This site asks a binder to fit scattered hydrophobic patches set among acidic side chains and loop backbone, polar groups that are costly to bury without a partner. The target is a protein N-acetyltransferase of the RimJ/RimL family. Every structure and effect on binding described here is computed, not measured.

Target sequence: MLILETSRLVLRPWQDGDRTPFAAINADAQVRQYYYPSLLTAAETDELIDEANGQLAREGFGFLAVERKADGALIGGAGLSRPGPEVPGDFPLEIGWILGRAYWRQGYAAEISRRCLDFAWQELHADCLIGYTSAINTPSRRAMEKIGMIHVGDGDFDDITVPPGNILRPHVLYRIDRPKREIHE

Starting 92-residue minibinder: MKLEEAKEESLKLLEEKAKNDKKFEKFYKVSKKFINYLIEHLKTKEQKESFKEFLKENKELVKNPDVSFEEKYETTMETFAKFYHEVRHNRK

A model of the two together, with the target as the first chain:
């Protein structure tokens, strides 16, 4: 059972009690405005949760439920995944997160992301990670830059799974390499 | 015909075209990623049978000299997107 901790948060496998609050996060238009499809139904959220737990069981890493220690609230999801087929190139790992609107601008995304990077470097022995998002997703781009990811200039791509003409179709690719000065066993 | 045979035939065709025409290099690489992903993630027999039939039909589309490269590419990718949305919900 994979559990990652920060000072304020626990990243853990999804549980049945997470389904309702995570469905509420995925039904929030402000949260989902940069994703296609934008809103998810409760059934679609359940499928996402089941696949996330399935990947965790198969590979020992995945998209984890994020629980706040102070009150036990489910604040979102975050973790490492294999990039989808829509991403050009052959990258083994991606990082991603989605937080409920009530939990924005409290430093949680950076806290989560840095813990996931440490896990990737120390436990998975990864050499690099990518992140990618719609080109108009300025908040996510800023968050990736804040944790040290670099925009790959020739990595811009159209996500073919988003319909032609949709404003979300152009995507940007970010990358971060393992820091050499922080090498541990 | 089995799904794995349909995959092999589709990828062999695209790989051969990529050796002879630079435009097909991206087509081949993207198709390989989508085909491998979808075979791994489609759940039901009905989904897998539909995907197999798509691969068979799409092979004939790709061979057809009367269809433009752009129509071949766009039609193929649009269908990959359809199957992708049956199995994956975006969270990024």

The binder meets the target through helix 2, helix 4 and its C-terminal tail. Each design is made from, and compared with, the best so far, called the template.

## Design 1: N90W and K92V

What N90W with K92V does to predicted binding is improve it. Binder N90 hydrogen-bonds to target R32 and Y36, whereas W90 lies against target L40, L48 and E51. Binder position 92 trades polar bonds with target E94 and Y132 for packing on L48, F63 and I98. Hydrophobic burial plausibly outweighs the lost bonds, though the pose also shifts. Both changes enter the template.

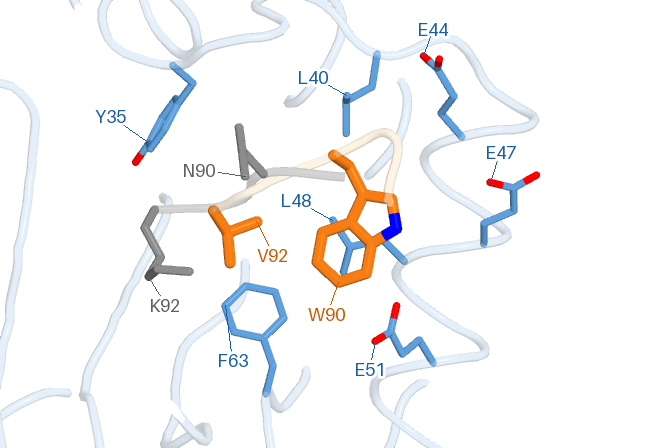
N90W and K92V near target L40, L48, E51 and F63, with old side chains gray, new ones orange and target residues blue. These views use one predicted model apiece and draw its polar contacts as dashes; only those that persist from model to model count as bonds in the text.

## Design 2: A81K and Y84F

By the prediction, A81K with Y84F likely diminishes binding greatly. Binder A81 only grazes target I160 and T161, while lysine presses on T161, perhaps with too little room. Binder F84 keeps tyrosine's contacts with target P85 and T161. Elsewhere, binder V92 exchanges target L48 for W97, and binder E40 nears the like-charged target E59. The template stays.

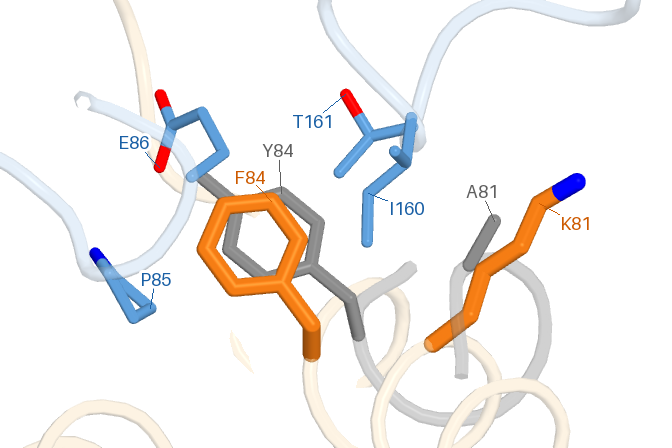
A81K and Y84F beside target P85, E86, I160 and T161.

## Design 3: H85Y and V92K

H85Y with V92K renders the binder weaker in predicted affinity. Binder Y85 keeps histidine's contacts with target Y36 and T161 and adds hydrogen bonds. Binder K92 leaves valine's patch of target L48, F63 and I98 for Y35, G96 and S140. Vacating that hydrophobic patch may cost more than the new bonds return. Neither change is kept.

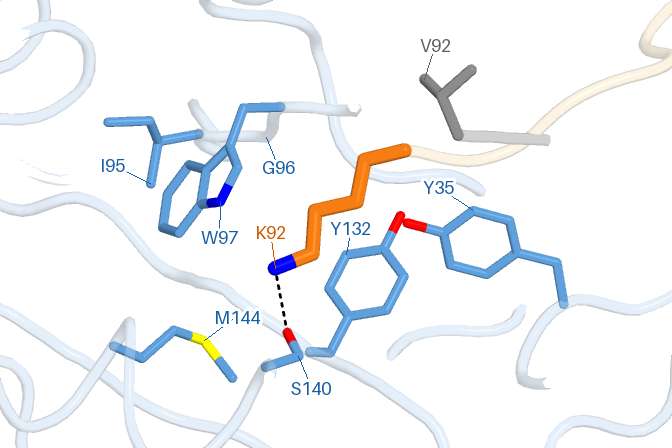
V92K among target Y35, G96, Y132 and S140.

## Design 4: Y37W and R91K

The takeaway for Y37W with R91K is that predicted binding improves. Binder W37 covers target P85 as tyrosine does, with a broader ring. At binder position 91, a hydrogen bond to the target's Y36 backbone gives way to salt bridges with E86 and D159 and a hydrogen bond to T161. Pairing with these acids probably helps, although the two changes are not separated. Both join the template.

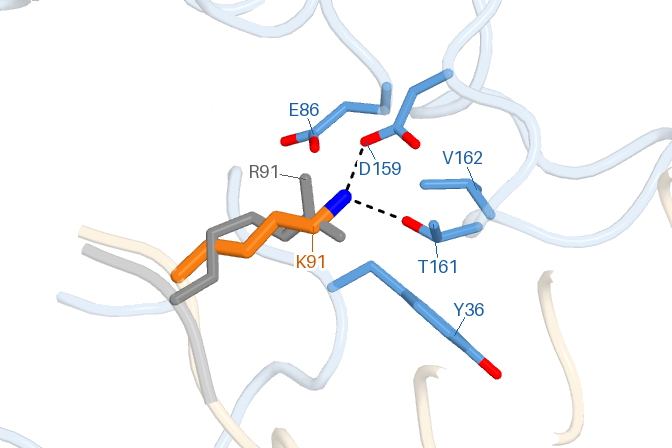
R91K beside target Y36, E86, D159 and T161.

## Design 5: F34Y and A81L

The variant with F34Y and A81L is expected to bind worse. Binder Y34 retains target P85 and I160 but loses phenylalanine's contacts with E86 and T161. Binder L81 packs against target I160 and T161, which alanine only skims, while binder M77 and H85 lose contacts. The added bulk may unseat neighboring side chains. The template is unchanged.

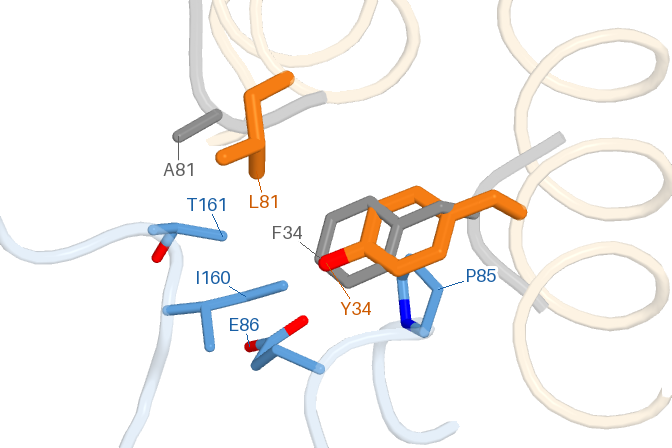
F34Y and A81L against target P85, E86, I160 and T161.

## Design 6: Y84L and V92R

Y84L with V92R hurts predicted binding. Binder L84 still touches target P85 and T161, and binder R92 keeps target L48 and F63 while adding a hydrogen bond to S81. Binder R88 gains a salt bridge to target E86, but binder F34 and K91 both lose target T161. Removing the ring at binder position 84 may loosen that cluster. Neither change is adopted here.

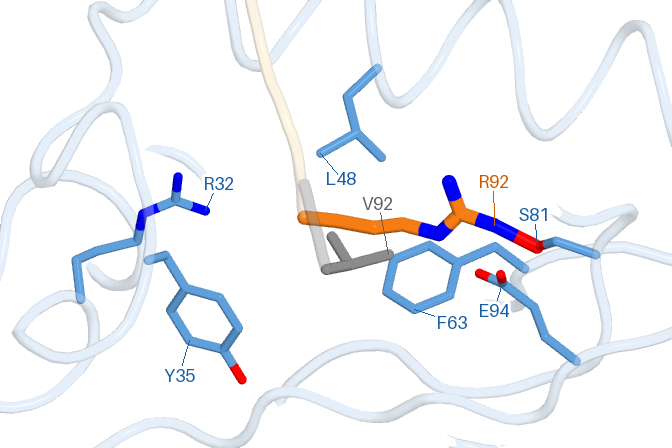
V92R near target L48, F63 and S81.

## Design 7: K91F and V92M

The computed effect of K91F with V92M is to reduce binding. Binder F91 rests on target E51, giving up lysine's bonds to E86, D159, T161 and R32. Binder M92 keeps valine's partners, but binder W90 loses target L40 and L48. The missing charge and disturbed tail are likely causes. The template stands.

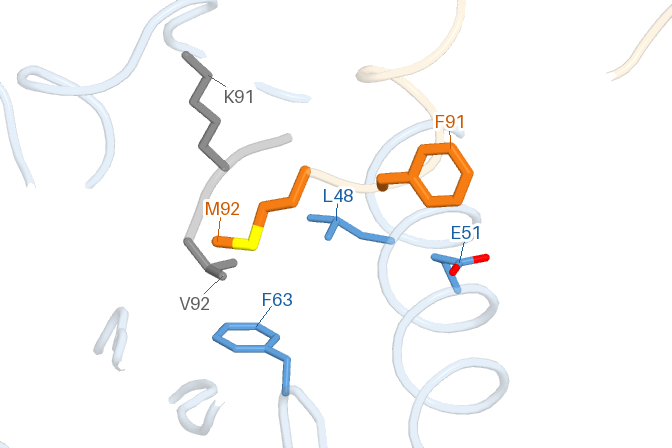
K91F and V92M near target L48, E51 and F63, with the old binder laid onto the new pose.

## Design 8: F34Q and K91R

As modelled, F34Q with K91R likely weakens binding by a wide margin. Binder R91 reproduces lysine's contacts here, salt bridges included. Binder Q34 gains a hydrogen bond to the target's P85 backbone but loses packing on E86 and T161. This points to the missing phenyl ring, without isolating it. Both changes are dropped.

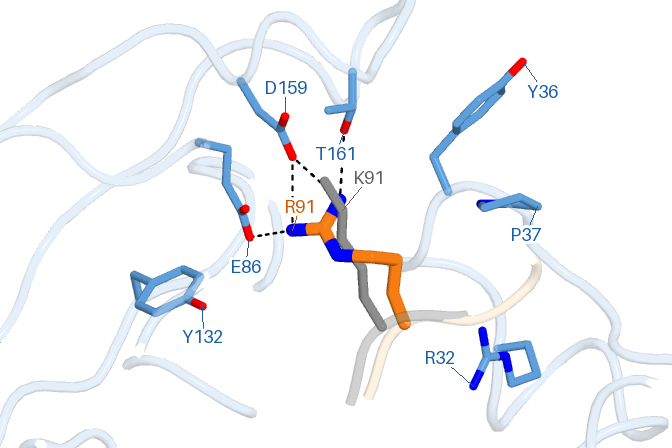
K91R among target R32, E86, D159 and T161.

## Design 9: H85S and K91E

H85S with K91E leaves the binder far weaker in the prediction. Binder S85 keeps no lasting contact, where histidine holds target Y36 and T161. Binder E91 merely brushes target Y132, and is presumably repelled by lysine's former partners, E86 and D159. Binder F34 also loses target T161. Either change could be costly, and neither is kept.

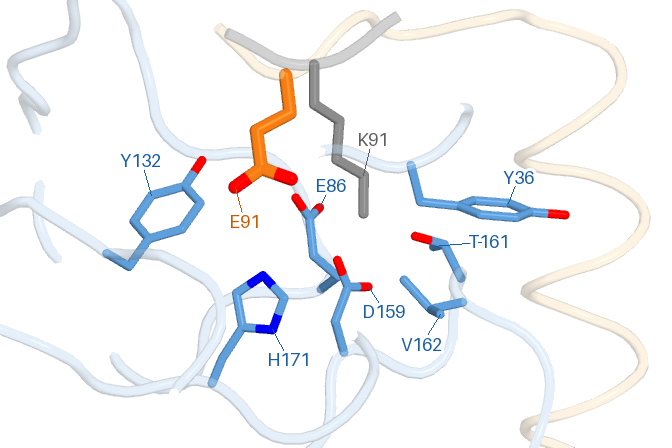
K91E near target E86, Y132, D159 and T161.

## Design 10: V30T and W37Y

For V30T with W37Y, the takeaway is that computed binding holds steady. Binder V30 has no consistent contact, and threonine only just reaches target I160. Binder Y37 covers target P85 as tryptophan does. Either ring seems adequate, which suggests that R91K matters more in design 4. The template keeps V30 and W37.

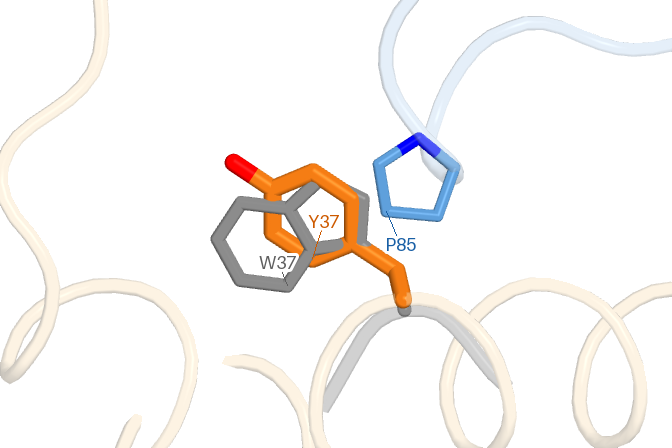
W37Y against target P85.

## Design 11: K33F and A81T

The variant with K33F and A81T is predicted to bind far worse. In the template, binder K33 lies along target P85 and hydrogen-bonds to the backbone of V87 and G89, bonds a phenyl ring cannot make. Threonine adds bulk where binder A81 grazes target I160 and T161. No reliable pose emerges, so both explanations are tentative. The changes are discarded.

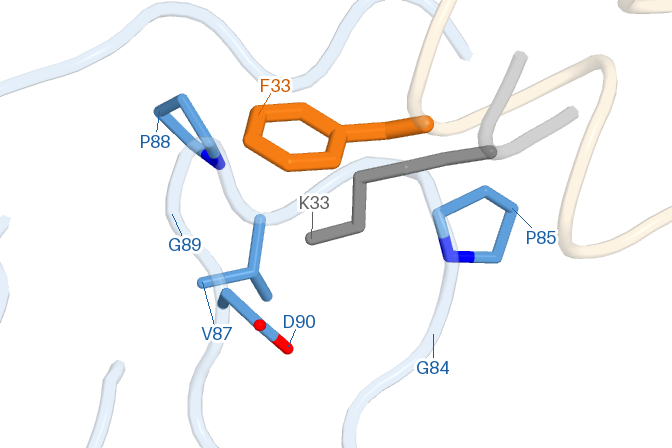
K33F beside target P85, V87 and G89.

## Design 12: Y84F and W90Y

Y84F with W90Y is neutral for predicted binding. Binder F84 retains target P85 and T161. Binder Y90 keeps target L40 and L48 while exchanging E47 and E51 for P37 and E44. Both positions appear to tolerate another aromatic, making A81K the likelier cause of the loss in design 2. The template stays.

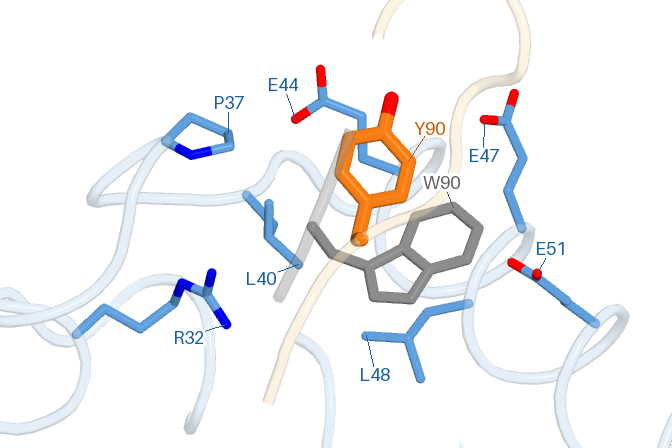
W90Y among target P37, L40, E44 and L48.

## Design 13: M77F and R88E

What M77F with R88E does to modelled binding is reduce it. Binder F77 touches target I160 just as methionine does. Binder position 88 loses its salt bridge to target E51 and now places a carboxylate beside target E47. Repulsion from this acidic helix is the simplest reading. Neither change carries forward.

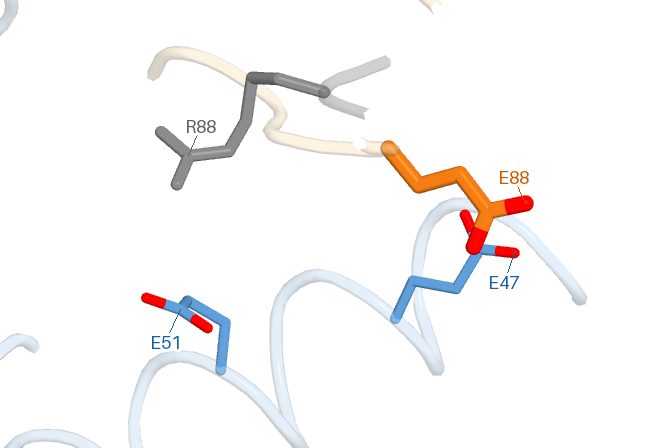
R88E near target E47 and E51.

## Design 14: V30I and V92R

According to the calculation, V30I with V92R likely enhances binding. Binder I30 gains only a glancing contact with target I160. Binder R92 preserves valine's packing on target L48 and F63 and adds a hydrogen bond to S81, as suits a long chain with a polar tip. Arginine makes the same contacts in design 6, so Y84L is the probable liability there. Both changes enter the template.

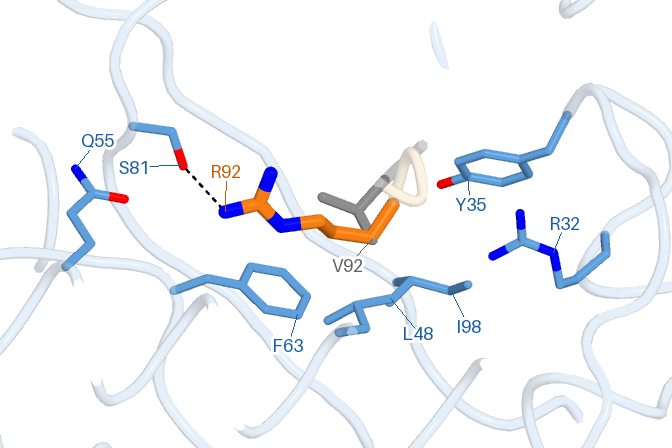
V92R among target L48, Q55, F63 and S81.

## Design 15: W37F and A81V

W37F with A81V renders the binder less potent in the computation. Binder F37 still covers target P85. Binder V81 sits more fully on target I160 and T161 than alanine, while binder H85 loses target Y36, echoing the apparent crowding in design 5. The template is retained.

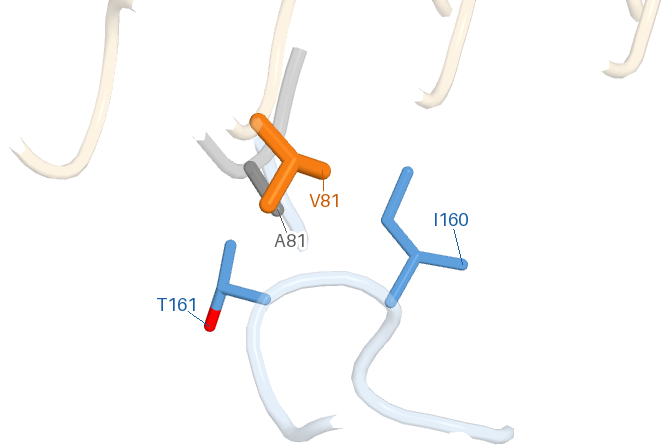
A81V against target I160 and T161.

## Design 16: Y84I and H89P

With Y84I and H89P, predicted binding deteriorates sharply. Binder I84 keeps target P85 and T161, but binder F34 loses target T161, as in design 6. Binder P89 touches target E44 in place of histidine's hydrogen bond to E51, and binder R88 switches its salt bridge from target E47 to E86. Both the lost ring and proline's constrained backbone may contribute. Neither change is kept.

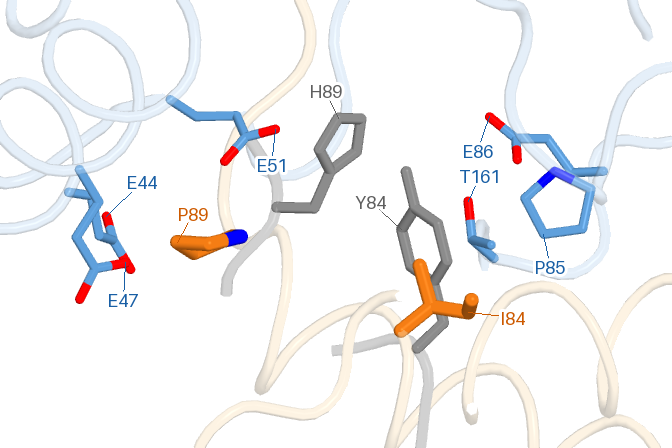
Y84I and H89P near target E44, E51, P85 and T161.

## What the target wants

The best overall is design 14, predicted to bind far better than the start, from which it differs by V30I, Y37W, N90W, R91K and K92R.

Final sequence: MKLEEAKEESLKLLEEKAKNDKKFEKFYKISKKFINWLIEHLKTKEQKESFKEFLKENKELVKNPDVSFEEKYETTMETFAKFYHEVRHWKR

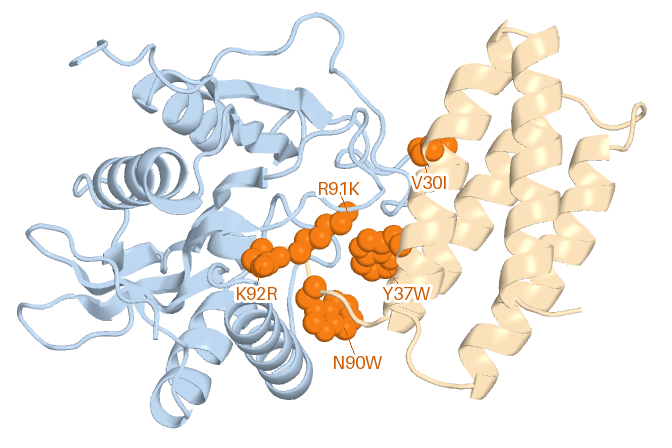
The final complex, with the target pale blue, the binder pale orange and side chains that differ from the start as orange spheres.

Around target P85, I160 and T161, the predictions favor a largely aromatic binder surface: F34, tryptophan or tyrosine at 37, tyrosine or phenylalanine at 84, and H85, supported by M77 and the backbone-binding K33. In the binder's tail, they favor R88 and H89 facing target E47 and E51, an aromatic at 90 over target L40 and L48, and a positive charge at 91 for target E86 and D159. Binder position 92 does best packing on target L48 and F63, with arginine also reaching S81.

The predictions disfavor acids at binder positions 88 and 91, more polar side chains at 34, aliphatic replacements at 84 and proline at 89. Every design that enlarges binder A81 also fares worse. Because all changes come in pairs, these single-position preferences remain inferences.